Designing a minibinder against ribosomal protein bL25

The target is large ribosomal subunit protein bL25 from Verrucomicrobiae.

Target sequence: MSQKTNLKAAIRNRTGSGRLNQMRKEGWLPSVMYGLGKENKNLKVDLRTFVDVLAHSTSENILVNLDIEGAGQSLAFLQAVQHHSLTGAPIHADFRAIDENTEIVAHVPLRLEGEPVGVKNGGGVLEHNVHSMEIRCLPNDLPSLLHADVTSLEIGDSLHIGDLKLPSGVVATHAASVVVAHLGKPRVVEIVAVEEKAAPAKGKKK

Starting binder sequence: GYAWVWRLDIYRAADGRPVRDPRFERLLREYARRNYPDRRSTVMFVARYRGRLYFVKFEGVRRYVRVN

A model of the two together, with the target as the first chain:
Amino acid sequence: MSQKTNLKAAIRNRTGSGRLNQMRKEGWLPSVMYGLGKENKNLKVDLRTFVDVLAHSTSENILVNLDIEGAGQSLAFLQAVQHHSLTGAPIHADFRAIDENTEIVAHVPLRLEGEPVGVKNGGGVLEHNVHSMEIRCLPNDLPSLLHADVTSLEIGDSLHIGDLKLPSGVVATHAASVVVAHLGKPRVVEIVAVEEKAAPAKGKKK
Amino acid sequence: GYAWVWRLDIYRAADGRPVRDPRFERLLREYARRNYPDRRSTVMFVARYRGRLYFVKFEGVRRYVRVN
Repeated sequence: MSQKTNLKAAIRNRTGSGRLNQMRKEGWLPSVMYGLGKENKNLKVDLRTFVDVLAHSTSENILVNLDIEGAGQSLAFLQAVQHHSLTGAPIHADFRAIDENTEIVAHVPLRLEGEPVGVKNGGGVLEHNVHSMEIRCLPNDLPSLLHADVTSLEIGDSLHIGDLKLPSGVVATHAASVVVAHLGKPRVVEIVAVEEKAAPAKGKKK
Repeated sequence: GYAWVWRLDIYRAADGRPVRDPRFERLLREYARRNYPDRRSTVMFVARYRGRLYFVKFEGVRRYVRVN
């Protein structure tokens, strides 16, 4: 169940376009909004609220209600965030204006569910390299997480995109034949408890 | 910015009960670091530790790291 956070925004002063660092120091995140066939808008959004949204979101795909000073509210999909390479602080954000009928493309995490019989009974190794799926859906159909049941996988089996049971309204953009997970040949991993060694013995051997 | 962390779950193979053993967890994380360099992936396997078998799951989770 997705919940939209209100995010204060304002249209940016065009005369200050070269002073983005000062804008950030004043508590605003430089942003742009585009979509719905409208002209691009240069915005600034409340930085503290924006960081709170990122920090508290349970989904990688974030919808916000932009409350734009003097221009009203706009539903937006957070399309991109740029972070400072050294500090990790946000430096810019892209928002896509959407409505309830705007089809979106999102990358949604894919979680494997169940204990595969091939691992549990056969000692096989399951490896899953597809951590998210690209999907297409309407905003109200956007899941925070996708599930793949691996319980019945046996040694040598693969799970493909076409094998997944997707939520209503969600369509994968990948070919059905794409491999999500593979259960490899048996290998029980031996984990040896290592005694803490004293410092190397002096004069042990010449 | 965003960081990936590996969530580790351990269950006894005999009865499926969850296990919390800090030393075993440390050894498993060392094994996984050497053998599975992509922290975004999920890996499931059986491990033997002190004569017992355990079902082990590593799962990549993305977290937002605040700078303040």

All structures and binding effects described here are computed predictions, and none has been measured.

The first variant carries Y64T, in the binder's third strand. Y64 lies against the target's L54, A55 and H83 and hydrogen bonds to H83. The mutation is expected to lower affinity. Threonine makes no lasting contact, and the binder's G1 and Y2 also lose their hold, probably because a short side chain cannot span this patch as the ring does. The starting design is kept.

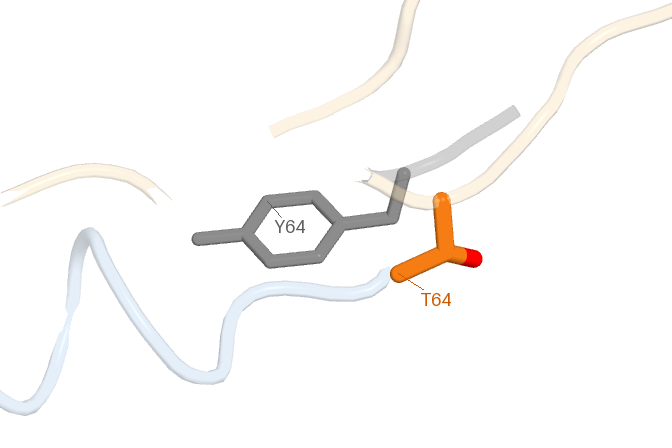
Y64T, with the old binder overlaid on the new pose, the old side chain gray and the new one orange; target residues, blue in these close-ups, are too distant to appear. Dashes in these pictures mark polar contacts in a single prediction; the text goes by what most predictions agree on, which may be fewer bonds.

R23I changes a helix residue that hydrogen bonds to the backbone of the target's V194. With it in place, the binder is predicted to bind more loosely. Isoleucine cannot donate that bond and finds no substitute contact, which may contribute, although distant contacts at the binder's G1, Y2 and R66 fade too. The mutation is dropped.

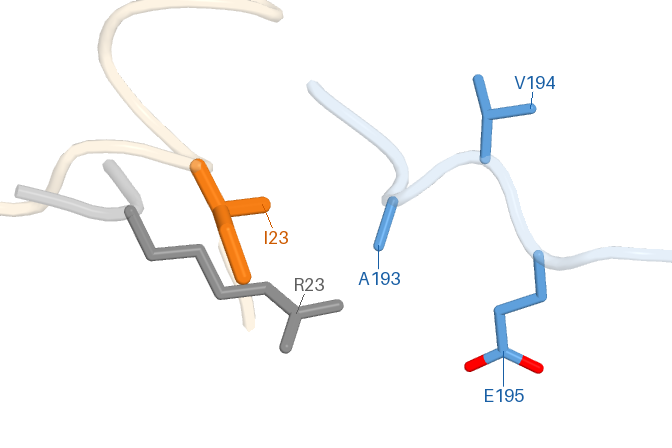
R23I beside the target's A193, V194 and E195.

R40Q+R50M replaces two loop arginines. R40 rests against the target's H131, while R50 only grazes its I191 and A193. Modelling says the pair weakens the interface. Q40 still meets H131, and M50 settles against A193, so the local contacts offer no clear explanation. Neither mutation is kept.

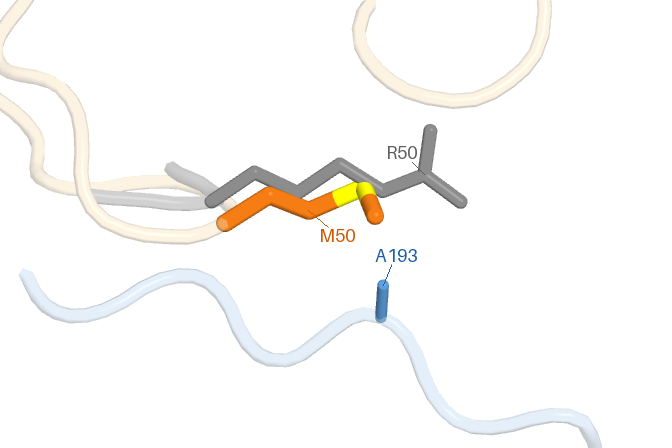
R50M next to the target's A193.

A47V+F55V alters the second and third strands. A47 just reaches the target's V188, V189 and I191, and F55 covers its E115, P116 and V119. The pair is expected to leave affinity about intact. V47 now presses against I191, while V55 retains only E115, so a gain in nonpolar contact may offset a loss. The starting design remains the best so far.

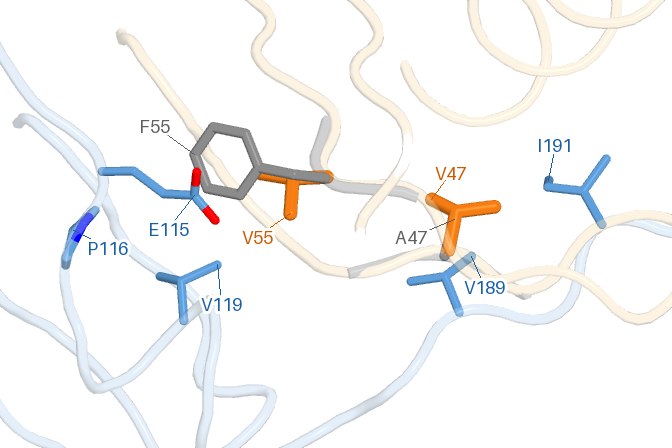
F55V and A47V with the target's E115, P116, V119, V189 and I191.

A13S+L27E combines a loop position that has no regular target contact with a helix leucine lying against the target's I191 and A193. The resulting binder is predicted to bind more tightly. S13 stays clear of the target, E27 keeps I191, and the binder's R50 takes up A193. Glutamate's carbon stem may preserve some packing while its charge faces water, but neither mutation can be credited alone. This variant becomes the best design so far.

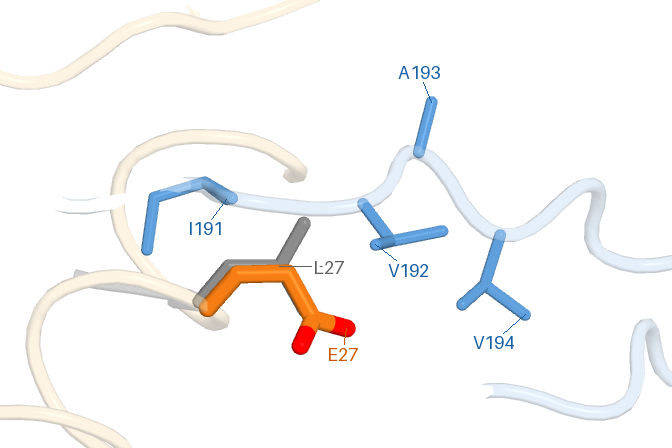
L27E alongside the target's I191, V192, A193 and V194.

In F24N+T42A, the helix residue F24 starts out against the target's I191. T42, in the second strand, touches the target's L112 and H128 and shares a backbone hydrogen bond with H128. Modelling says the pair greatly weakens the interface. N24 leaves I191, and A42 holds H128 but loses L112. Removing nonpolar cover at both sites is a plausible cause, though their shares are unknown. Both mutations are discarded.

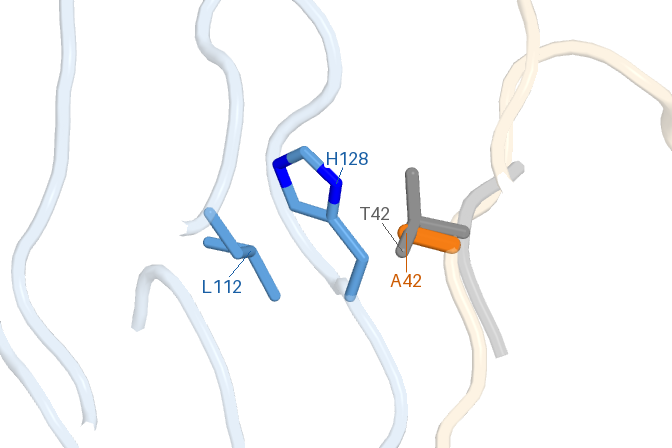
T42A near the target's L112 and H128.

F45M+E59A changes a ring that sits on the target's V125 and V189 and a glutamate that forms a salt bridge with its R111. The pair is expected to lower affinity sharply. M45 touches the same valines, but A59 loses R111, which now has the binder's K57 nearby as well as its R7. Uncompensated positive charge may be costly, as may the loss of the rigid ring. The variant is set aside.

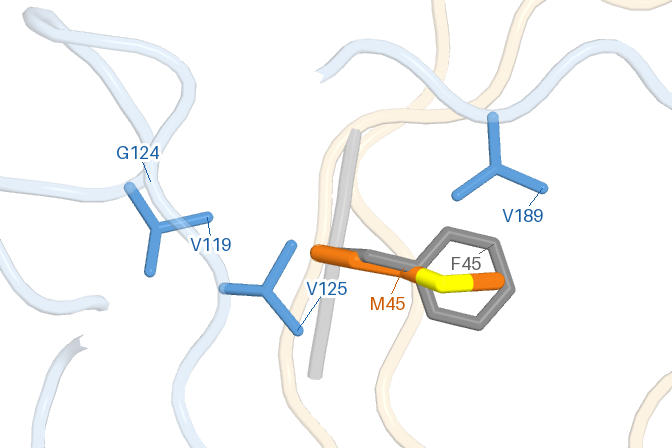
F45M among the target's V119, G124, V125 and V189.

Y31F+V46L acts on the helix and second strand. Y31 touches the target's V189 and hydrogen bonds to its R187. V46 contacts the target's V119 and V188 and pairs with the V189 backbone. With both mutations, the binder is predicted to bind more tightly. F31 gives up the hydrogen bond but keeps V189, while L46 retains valine's contacts and extends to K120 and G123. Fuller packing by leucine is a reasonable explanation, although the effects are not separated. Both are carried forward.

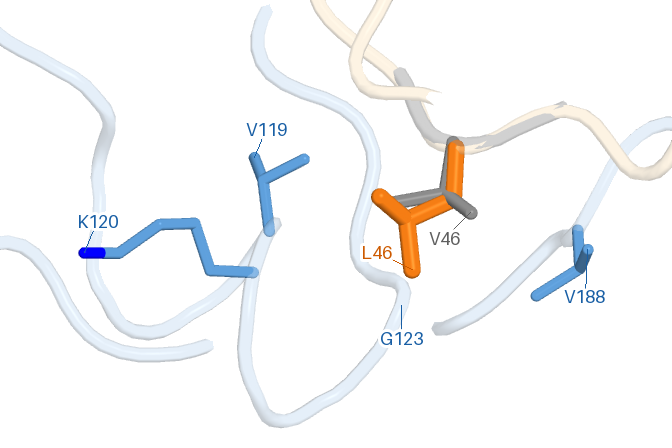
V46L with the target's V119, K120, G123 and V188.

R50I+R66H replaces R50, now against the target's A193, and R66, which lies along its V51 and A55 and forms a salt bridge with D52. Modelling suggests a much weaker interface, but yields no reliable bound structure, so the new contacts are unknown. Histidine is shorter than arginine and mostly uncharged, making loss of the salt bridge one possible cause. The best design so far stands.

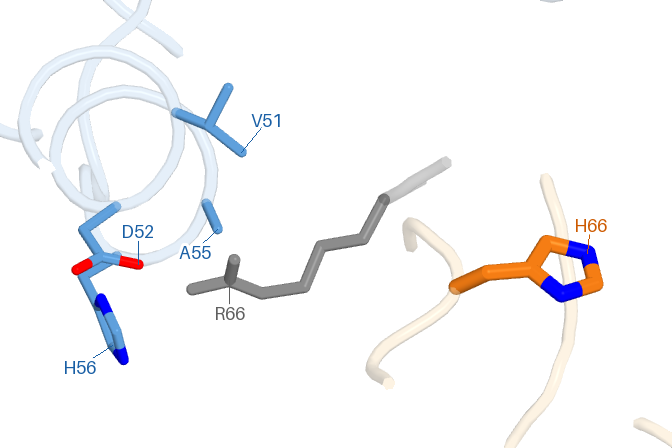
R66H overlaid on the earlier design's pose, near the target's V51, D52, A55 and H56.

L53I changes a third-strand residue that only brushes the target's V188. It is expected to leave affinity essentially intact. Isoleucine makes the same marginal contact, so moving the side chain's branch point probably matters little at this edge. The mutation is not retained.

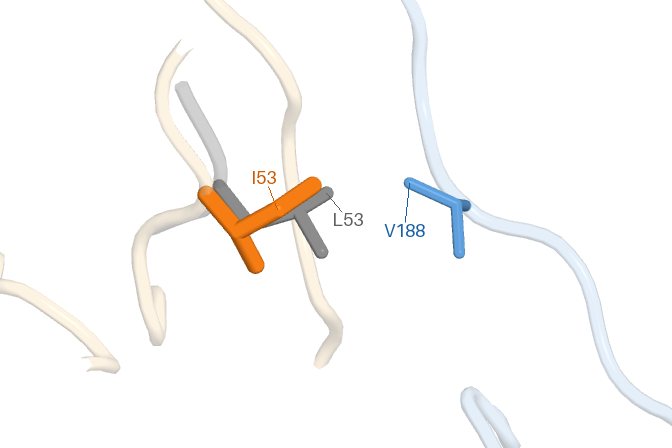
L53I near the target's V188.

F24L replaces the helix phenylalanine resting on the target's I191. The binder is predicted to bind much as before. Leucine keeps the contact that asparagine lost, suggesting that this position calls for nonpolar bulk and need not be aromatic. F24 stays.

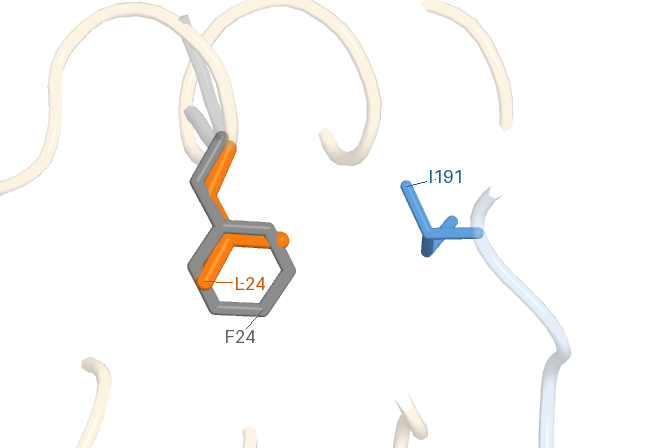
F24L beside the target's I191.

F31L replaces the ring lying against the target's V189. Modelling says it leaves the interface about as strong. Leucine only skims V189 and I191, while the binder's Y36 and S41 gain hydrogen bonds to the target's E127 and N129. These may compensate, or the ring may contribute little. F31 is kept.

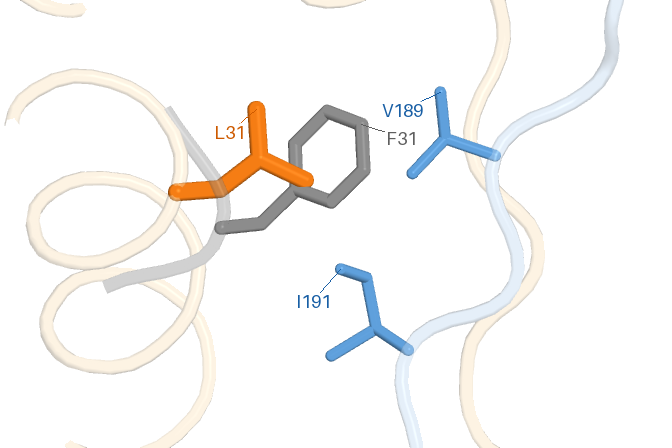
F31L near the target's V189 and I191.

G1T+V67N alters both ends of the binder. G1 forms a backbone hydrogen bond with the target's G88, and V67 lies against its T87, G88 and A89. The pair is expected to leave affinity roughly intact. T1 keeps the bond and adds contact with H83, while N67 largely withdraws from the loop. The changes may cancel, and neither is carried forward.

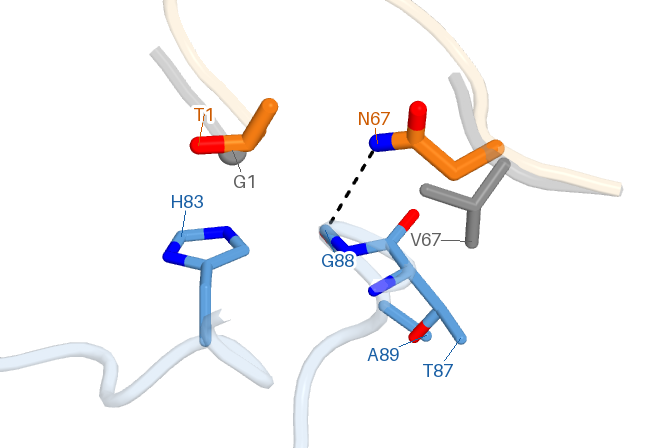
V67N and G1T around the target's H83, T87, G88 and A89.

F45L+V61D changes the ring on the target's V125 and V189 and a third-strand valine that just reaches its R111. This binder is predicted to bind more loosely. L45 still meets both valines, and D61 gains a salt bridge with R111. Both replacements of F45 accompany a predicted loss, hinting that the ring fits best, but aspartate is also poorly suited to strands and could be responsible. The pair is dropped.

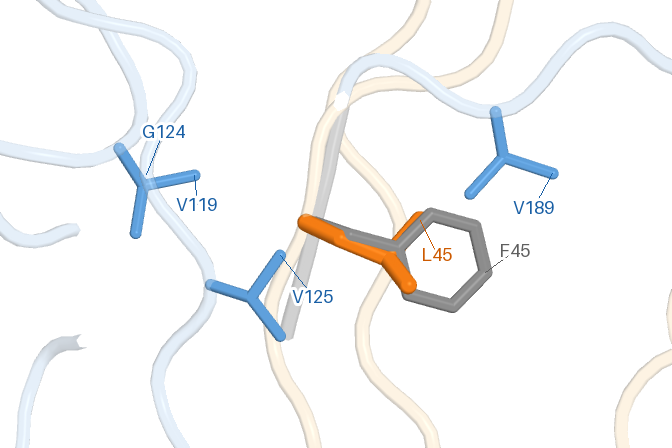
F45L among the target's V119, G124, V125 and V189.

Y64V+R66Y replaces the tyrosine on the target's L54, A55 and H83 and the arginine paired with its D52. Modelling says the pair weakens the interface. V64 scarcely reaches L54, and Y66 takes over L54 and H83 without either the hydrogen bond or the salt bridge. The binder's G1 and V67 also let go of the target's G88. A ring supplied from another position apparently cannot replace the original arrangement, and the variant is set aside.

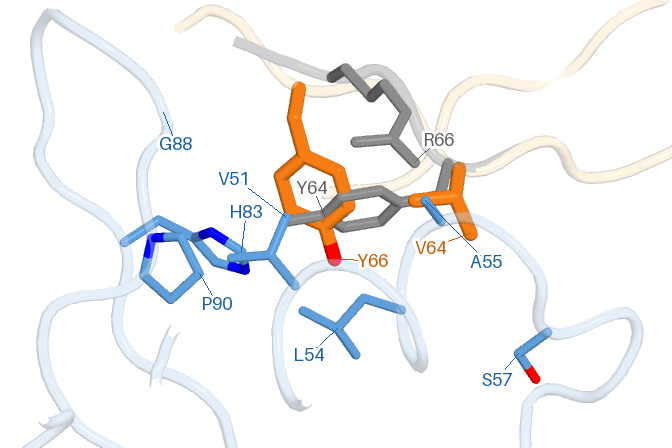
R66Y and Y64V with the target's V51, L54, A55, H83 and G88.

R40Q is now made alone, at a loop position that by this stage only grazes the target's H131. It is expected to leave affinity about intact. Glutamine makes the same light contact, so the charge seems dispensable. This points toward R50M in the earlier predicted loss, although the surrounding design has since changed. R40 stays.

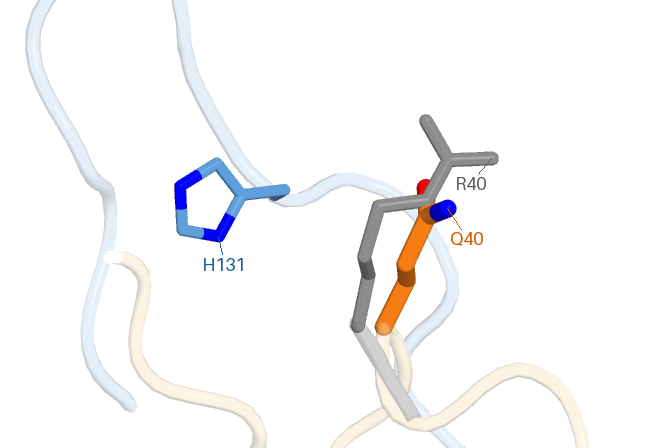
R40Q near the target's H131.

F58L changes a third-strand residue that has no sustained contact with the target. The binder is predicted to bind more tightly. L58 does not reach the target either. The binder's Y36 gains a hydrogen bond to the target's E127, but that bond also appears in variants with no predicted gain, and T42 and L46 lose some packing. The contacts do not explain the result, which may reflect a better fit within the binder itself. This becomes the best design so far.

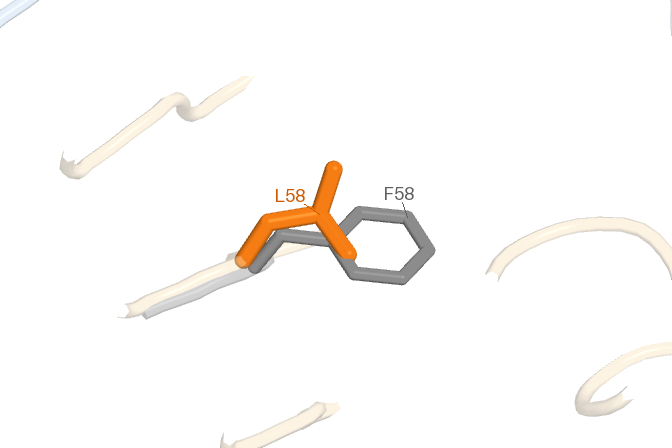
F58L, with no target residue close enough to be drawn.

R40F+F55M changes the arginine at the fringe of the target's H128, N129 and H131 and the ring covering its E115, P116 and V119. Modelling says the pair weakens the interface. F40 settles against N129, and M55 loses P116. The tolerated variant containing F55V also lost P116, so that alone is an unlikely explanation. A nonpolar ring in this polar spot may contribute, but neither mutation is isolated, and both are discarded.

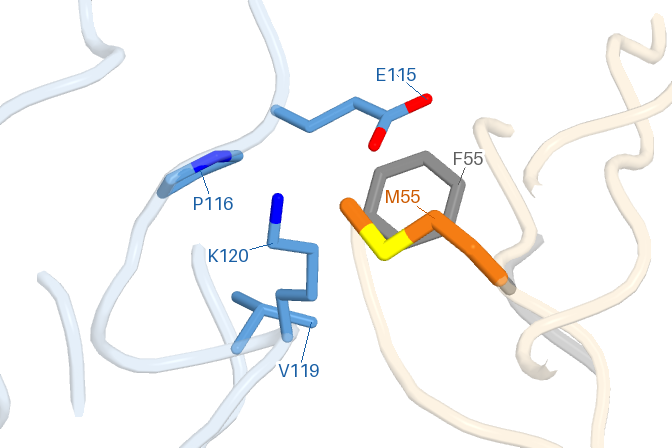
F55M with the target's E115, P116, V119 and K120.

The best design overall carries A13S+L27E+Y31F+V46L+F58L. It is predicted to bind far better than the starting design, and its interface is modelled with confidence.

Final binder sequence: GYAWVWRLDIYRSADGRPVRDPRFERELREFARRNYPDRRSTVMFLARYRGRLYFVKLEGVRRYVRVN

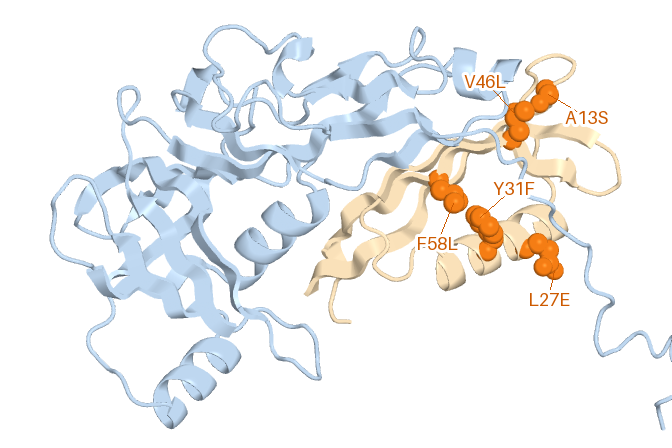
The final complex, with the target pale blue, the binder pale orange and the side chains that differ from the start as orange spheres.

The predictions favor a binder whose second strand pairs with the target's backbone, through T42 and M44 to H128 and L126, and through L46 and R48 to V189 and I191. Around this strand they favor nonpolar side chains: leucine at 46 against the target's V119, G123 and V188, phenylalanine at 45 over V125 and V189, and phenylalanine or leucine at 24 and 31 by I191 and V189. Glutamate suits binder position 27, at least together with S13, and leucine is preferred at 58, away from the target.

The clearest single preference at the interface is for tyrosine at 64, which both covers the target's L54, A55 and H83 and hydrogen bonds to H83. The predictions also favor keeping the binder's R23, although its bond to the target's V194 does not persist in the final model. On the less direct evidence of paired mutations, they favor E59 opposite the target's R111, R66 opposite its D52, and arginine at 50. They weigh against shrinking Y64, placing a small polar residue at 24, giving up these salt bridges, or assuming that an added contact will by itself improve binding.